Student: A phenylalanine near the target's C terminus touches side chains from two loops of my binder, a nanobody. The target is the nucleotide-binding protein Nmul_A1044 from Nitrosospira multiformis.

Target: MPSFDIVSEVDKQEVRNAIDQVNKEVGTRFDFKGSDARVEQADYTLTVFADDEFKLDQVFDILTTKLAKRNVDVRSLDKGQVEKISGNKVKQLVTVKTGVESELAKKIIRLIKDSKLKVQGSIQGETVRVSGAKRDTLQEAIQLVKKSVTDFPLQFQNFRD

Starting nanobody: QVQLVESGGGLVQAGGSLRLSCAASGRTEGILVMGWFRQAPGKEREIVGAIWVGINIYYYADSVRGRVTISRDYAQNTVYLQMNSLKPEDTAVYYCAASLGQVDFFRIRASDLDYWGQGTQVTVSS

In silico complex, binder last:
């Protein structure tokens, strides 16, 4: 039976490469001279450091620019609270979200069910599998999901016949 | 009318990464699909993956699924293939290809692509 997967994938190496470019730029710009501005990466969790919230926002803007150039959709970013640290400096966790979380997956399945398209959606870990007898109906399901989910990046892949 | 130029190939150790680029020029406004094929010595050219431009639909061959990512820079008409966890069996000439016509999401054949680059060599040492 024809099927495809709805996913939200981010290449961890591209995130690393973007972070390296952020730290290179911040390390060489005059307006950051002598500051503790940097980004540290642990897997998909980023920690942005700066000397104050104004500079923190500037580092974040550089971060989003470098990520976008490496096709990491900034809608995947989840900013945490700004935390004060020693010396009146600040840090902020930024999570690069991956996968279709349970709540979004349920929304997608409901959307498909309410559409009356002759396709079935099922949750497969952090993905949603959509199957149906007709390839054209699967294409309609893709367009429906693209129109309805606009605040988080989705990709449609793993097409099987 | 469409020219495709690959870059980024080379020699890399097993477990390493490479990023291939494919720059499209000429009359690019009609391109519907861009993709990557590879051909090892003595083997037929095989699909690696493809992107349907502008609609976030992707295809990846089983042999590379989970290890490669296709992305696009619309401002530069460039498609990238990020390859991670490379294996000696990934050694091949990698070709960029493009189609002005619709291509089946479920099966992509070399005959479906209208334009081809000249290829870039990727060699993965053990």
């Amino acid at each position: 039976m024809p099927s495809f997967d709805i996913v939200s994938e981010v290449d961890k190496q591209e995130v690393r490469n973007a972070i390296d470019q952020v730290n290179k730029e911040v390390g060489t710009r005059f307006d950051f001279k002598g500051s503790d501005a940097r980004v540290e990466q642990a897997d998909y969790t980023l920690t942005v450091f700066a000397d104050d919230e104004f500079k923190l926002d500037q580092v974040f803007d550089i971060l989003t620019t470098k990520l976008a150039k490496r096709n990491v959709d900034v809608r995947s970013l989840d900013k945490g609270q700004v935390e004060k640290i020693s010396g009146n400096k600040v840090k902020q966790l930024v999570t690069v979200k991956t996968g279709v979380e349970s709540e979004l997956a349920k929304k997608i399945i409901r959307l498909i069910k309410d559409s009356k398209l002759k396709v079935q959606g099922s949750i497969q870990g952090e993905t949603v599998r959509v199957s149906g007898a007709k390839r054209d109906t699967l294409q309609e399901a893709i367009q429906l999901v693209k129109k309805s989910v606009t605040d988080f990046p989705l990709q449609f892949q793993n097409f099987r016949d | 009318q469409v020219q495709l130029v690959e870059s980024g190939g080379g020699l890399v150790q097993a477990g390493g990464s490479l990023r291939l680029s494919c720059a499209a020029s000429g009359r690019t406004e009609g391109i519907l699909v861009m993709g990557w094929f590879r051909q090892a010595p003595g083997k037929e050219r095989e699909i690696v993956g493809a992107i349907w431009v502008g609609i976030n639909i992707y295809y990846y061959a089983d042999s590379v699924r989970g290890r490669v990512t296709i992305s696009r820079d619309y401002a530069q008409n460039t498609v990238y293939l990020q390859m991670n966890s490379l294996k000696p069996e990934d050694t091949a000439v990698y070709y960029c290809a493009a189609s002005l016509g619709q291509v089946d999401f479920f099966r992509i054949r070399a005959s479906d692509l209208d334009y081809w680059g000249q290829g870039t060599q990727v060699t993965v040492s053990s």

Tutor: That is the target's Phe159, numbering sequentially along each chain rather than by an antibody scheme. All the structures and binding changes we discuss are computed, not measured.

Student: The binder's Asn56, in CDR2, forms a backbone-to-backbone hydrogen bond with the target's Phe156. Does arginine in place of Asn56 make the binder stick better?

Tutor: No, predicted binding is far worse, and no reliable pose emerges. Arginine may be too bulky where the backbones meet. The starting design remains the reference, the best so far, on which each step builds.

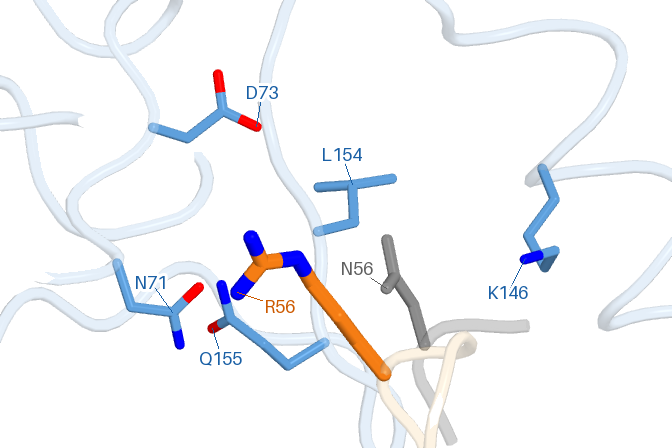
Arginine in place of Asn56, near target Lys146, Leu154 and Gln155, with the old side chain gray, the new orange and target residues blue. Only one of the repeated predictions is pictured each time, with dashes for its possible hydrogen bonds; the text goes by what most predictions agree on, which may be fewer bonds.

Student: In CDR3, Asp104 forms a salt bridge with target Arg135, while Phe106 nestles among target Pro2, Arg135, Leu138, Phe159, Arg160 and Asp161. Would glutamate in place of Asp104 plus histidine in place of Phe106 be a gain or a loss?

Tutor: A large predicted loss, with no dependable pose. Histidine may be too polar for that pocket, but either substitution could be responsible.

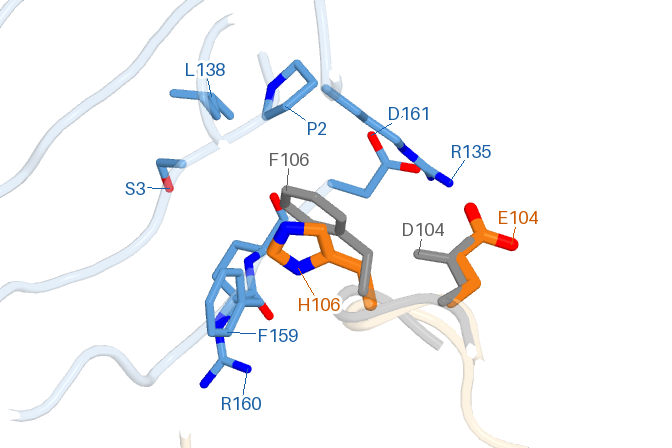
Glu104 and His106 overlaid on the reference pose, near target Arg135, Leu138 and Phe159.

Student: Binder Tyr58 lies against target Gln155 and pairs backbones with Phe156, while binder Phe105 touches target Gln139 and Phe159. With histidine in place of Tyr58 and glutamine in place of Phe105, would it lose grip?

Tutor: Yes, its modelled grip loosens and its placement becomes uncertain. Reduced nonpolar surface at either position could be why.

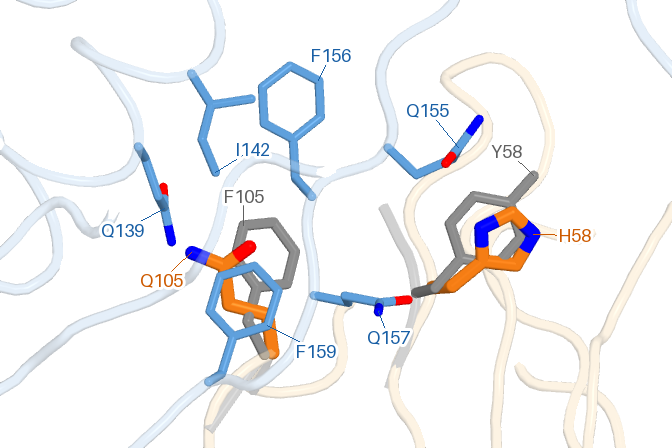
His58 and Gln105 overlaid on the reference pose, near target Gln139, Gln155 and Phe159.

Student: Trp52 in CDR2 has no consistent target contact. Does methionine in place of Trp52 improve binding?

Tutor: No, predicted binding is worse, without a settled pose. Target contacts don't explain this; perhaps tryptophan supports the binder's loops.

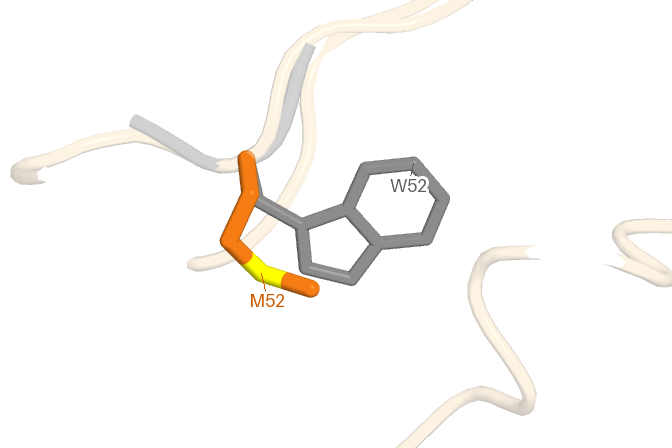
Methionine in place of Trp52, overlaid on the reference pose, with no target residue close enough to draw.

Student: Binder Ile57 rests against target Ile142 and Phe159. Is asparagine in place of both Ile57 and the pocket residue Phe106 a gain or a loss?

Tutor: A large computed loss, leaving no trustworthy pose. Small polar amides probably cover the hydrophobic patch around target Phe159 poorly, though their effects can't be separated.

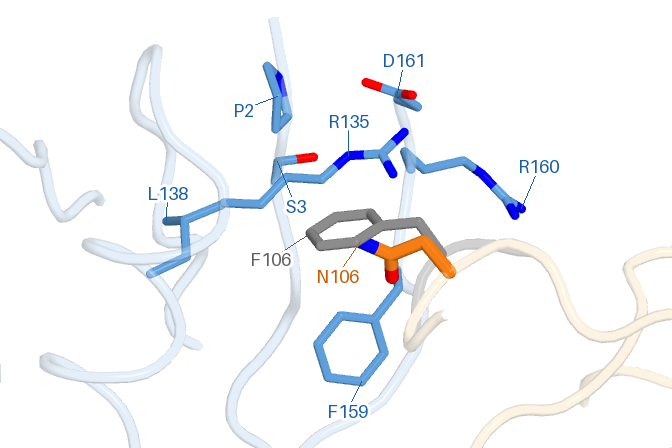
Asn106 overlaid on the reference pose, near target Pro2, Leu138 and Phe159.

Student: With arginine in place of Tyr58, beside target Gln155, and tryptophan in place of Phe106, in the pocket, would the binder lose grip?

Tutor: Yes, its grip is expected to loosen, and the new contacts are unclear. Tryptophan might crowd the pocket, or arginine might replace the tyrosine ring poorly.

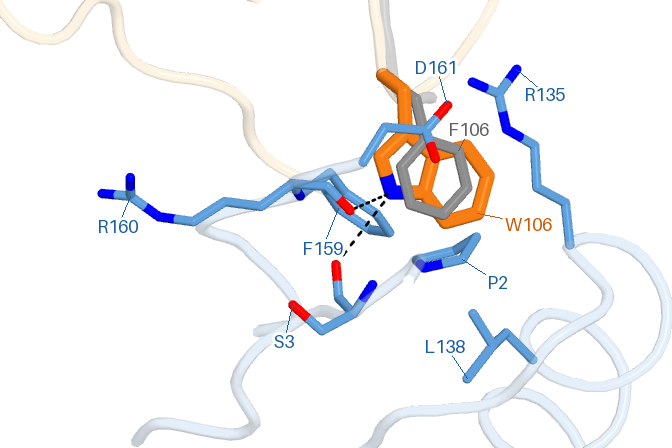
Tryptophan in place of Phe106, near target Arg135, Leu138 and Phe159.

Student: Does proline in place of Phe105, which touches target Gln139 and Phe159, make the binder stick better?

Tutor: Yes, predicted binding improves, and this becomes the reference. Pro105 keeps the Phe159 contact. Binder Gly54 gains a backbone hydrogen bond to target Lys146, while binder Asp62 loses its salt bridge with target Arg160. Proline restricts the backbone, so it may hold CDR3 in a shape that seats Phe106.

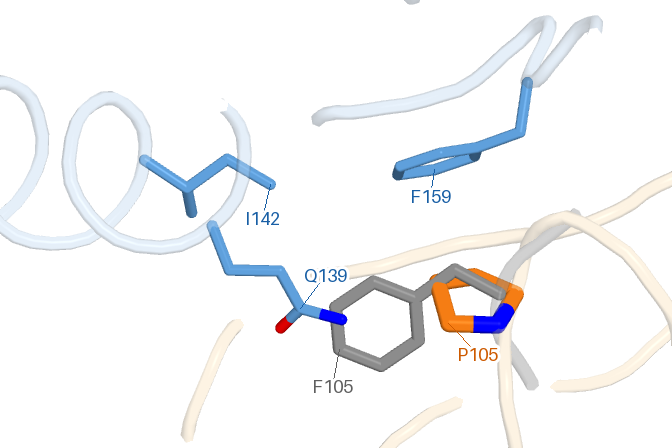
Proline in place of Phe105, near target Gln139, Ile142 and Phe159.

Student: Ile55 in CDR2 now only grazes target Gln143, Lys146 and Phe156. Would threonine in place of Ile55 be a gain or a loss?

Tutor: A predicted gain, carried forward with Pro105. Thr55 takes over from Gly54 in making a backbone hydrogen bond to target Lys146, and the Asp62 salt bridge returns. A smaller, polar side chain plausibly suits this polar edge of the site.

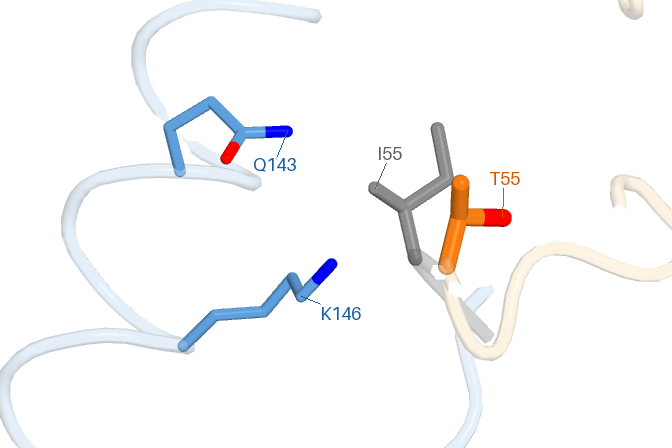
Threonine in place of Ile55, near target Gln143 and Lys146.

Student: With glutamate in place of Thr55, which makes that backbone bond, would the binder lose grip?

Tutor: No, its modelled grip stays about the same, so the reference keeps threonine. Glu55 retains the bond and adds a salt bridge to target Lys146 and a hydrogen bond to Gln143. Binder Gly54 regains its bond, but binder Tyr60 leaves target Gln157. The cost of stripping water from charged groups may offset the additions.

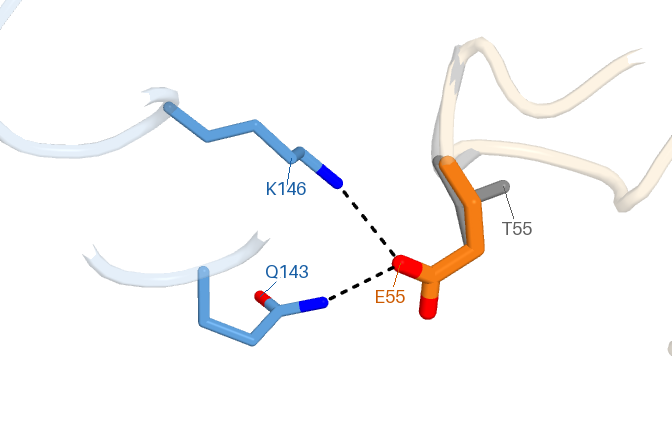
Glutamate in place of Thr55, near target Gln143 and Lys146.

Student: Does isoleucine in place of Tyr58, along target Gln155 and Phe156, improve binding?

Tutor: No, predicted binding is worse. Ile58 keeps both contacts, but binder Asn56 stops packing against target Phe156, and the bond to target Lys146 shifts from Thr55 to Gly54. A branched side chain replacing the flat ring may nudge CDR2 out of position.

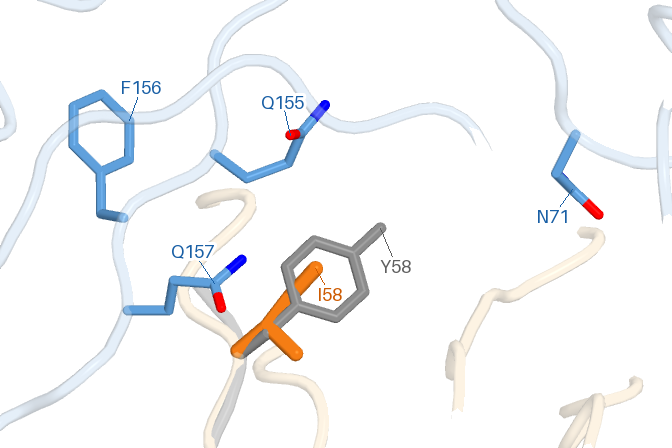
Isoleucine in place of Tyr58, near target Gln155, Phe156 and Gln157.

Student: Binder Phe106 still fills its pocket, now touching target Ser3 too. Is arginine in place of Phe106 a gain or a loss?

Tutor: A large predicted loss, with no convincing pose. It probably sacrifices hydrophobic packing while bringing positive charge near target Arg135 and Arg160.

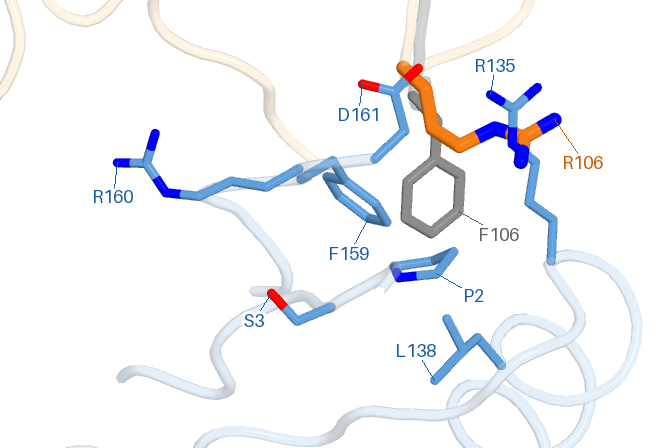
Arg106 overlaid on the reference pose, near target Arg135, Phe159 and Arg160.

Student: With glycine in place of Tyr58, the partner of target Gln155 and Phe156, would the binder lose grip?

Tutor: Yes, its computed grip loosens greatly, and the pose is unresolved. Glycine removes the side chain's packing and adds flexibility, which may undermine the backbone pairing.

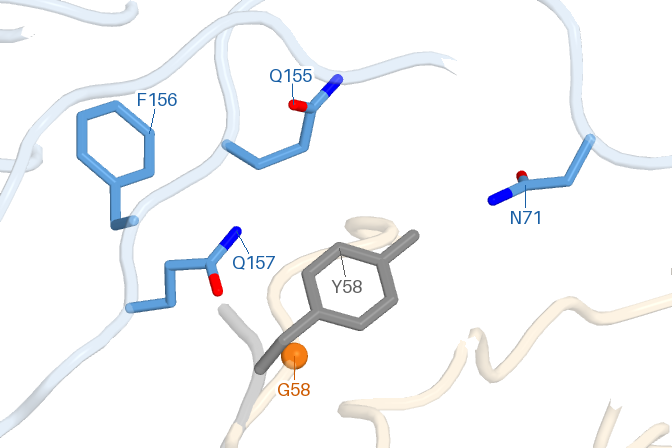
Gly58 overlaid on the reference pose, near target Gln155, Phe156 and Gln157.

Student: Does glutamine in place of Asp104, the salt bridge partner of target Arg135, make the binder stick better?

Tutor: No, predicted binding stays roughly where it is, and the reference stands. Gln104 only brushes Arg135, and binder Ser17 picks up a contact with target Gln13. The salt bridge seems to contribute little overall.

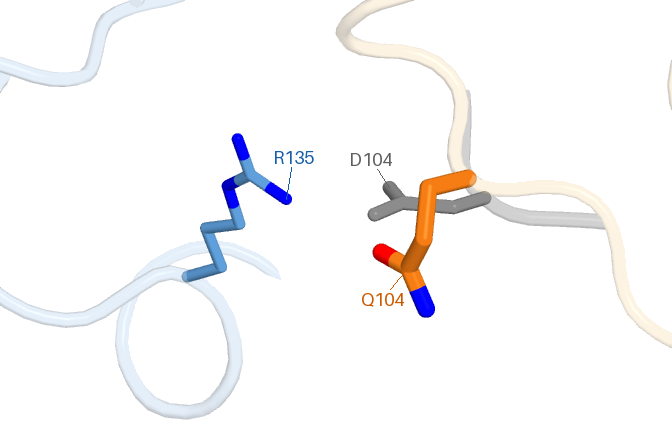
Glutamine in place of Asp104, near target Arg135.

Student: Binder Thr55 has its backbone bond to target Lys146. Binder Asn56 bonds to the backbones of target Leu154 and Phe156 and leans on the latter. Would glutamate in place of Thr55 plus glycine in place of Asn56 be a gain or a loss?

Tutor: A predicted gain, and both enter the reference. Glu55 holds Lys146 by backbone bond and salt bridge, and Gly56 still pairs with Phe156. Framework residues Tyr60, Thr69 and Gln82 lose packing against the target. Since glutamate alone changes little, glycine probably matters, by itself or in combination, perhaps by easing the loop's turn.

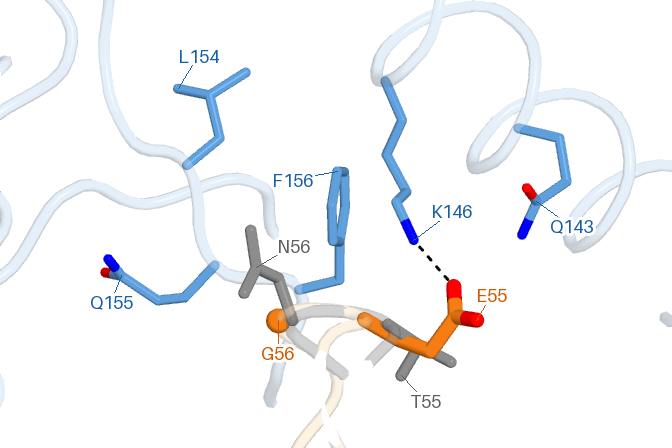
Glu55 and Gly56, near target Lys146, Leu154 and Phe156.

Student: With glutamate in place of Phe106, whose pocket includes target Arg135 and Arg160 as well as Leu138 and Phe159, would the binder lose grip?

Tutor: Yes, its predicted grip loosens sharply, with no clear pose. Despite those arginines, the pocket appears to need a nonpolar ring more than an opposite charge.

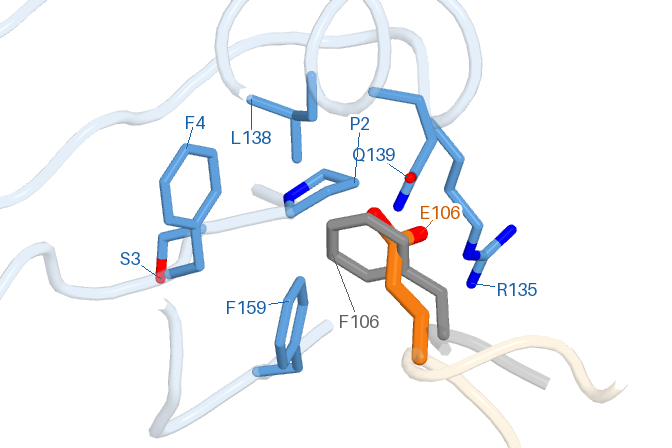
Glutamate in place of Phe106, near target Arg135, Leu138 and Phe159.

Student: Binder Pro105 now touches target Gln139 and Phe159. Does leucine in place of Pro105 improve binding?

Tutor: No, modelled binding is worse. Leucine touches the same residues, so contacts don't explain it, but it fits the idea that proline shapes the loop.

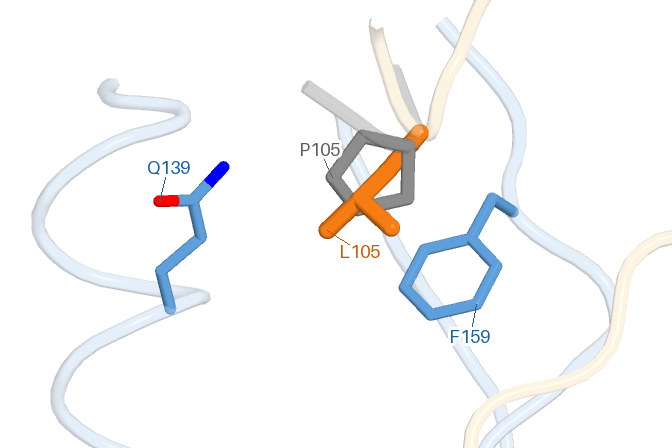
Leucine in place of Pro105, near target Gln139 and Phe159.

Student: Arg107 in CDR3 just skims target Arg135. Is threonine in place of Arg107 a gain or a loss?

Tutor: Neither one, as predicted, so arginine stays. Thr107 makes only glancing contact with target Arg135 and Asp161, suggesting a peripheral position.

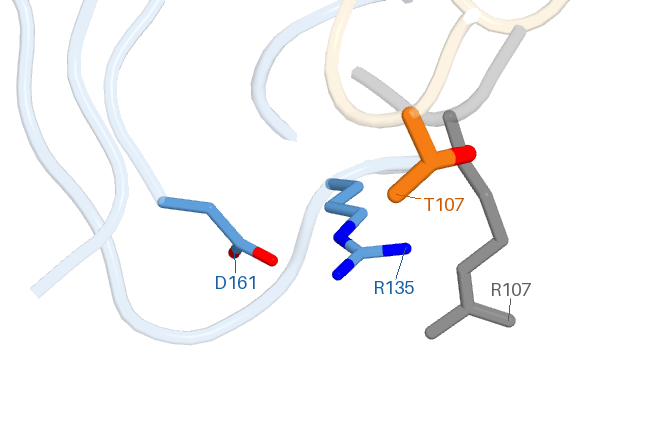
Threonine in place of Arg107, near target Arg135 and Asp161.

Student: Which design comes out best?

Tutor: The one carrying Glu55, Gly56 and Pro105. It is predicted to bind far better than the start, with moderate confidence in its interface.

Its sequence: QVQLVESGGGLVQAGGSLRLSCAASGRTEGILVMGWFRQAPGKEREIVGAIWVGEGIYYYADSVRGRVTISRDYAQNTVYLQMNSLKPEDTAVYYCAASLGQVDPFRIRASDLDYWGQGTQVTVSS

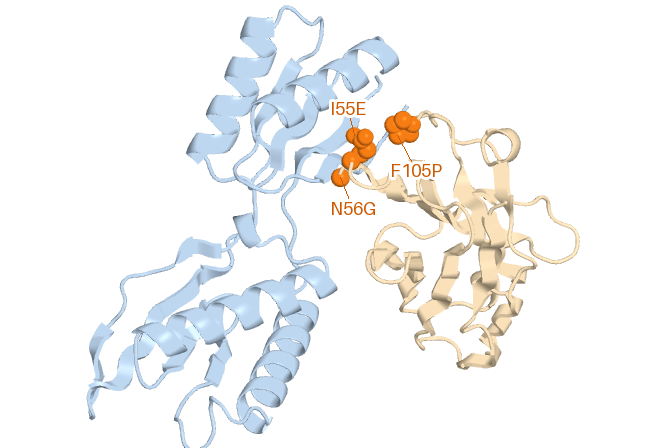
The whole complex, with the target pale blue, the binder pale orange and side chains that differ from the start as orange spheres.

Student: What does this target want from a binder?

Tutor: The predictions favor hydrophobic cover for the target's Phe159, supplied by binder Ile57, Pro105 and Phe106, with proline preferred over phenylalanine or leucine at 105. They also favor CDR2 pairing backbones with target Phe156, using glycine at 56 and tyrosine's ring at 58, alongside a polar or acidic residue at 55 facing target Lys146.

They disfavor either charge at binder position 106, arginine at 56, and giving up the rings of Tyr58 or Trp52, even though Trp52 has no steady hold on the target. Positions 104 and 107 look more tolerant, and packing and loop shape appear to matter more here than salt bridges.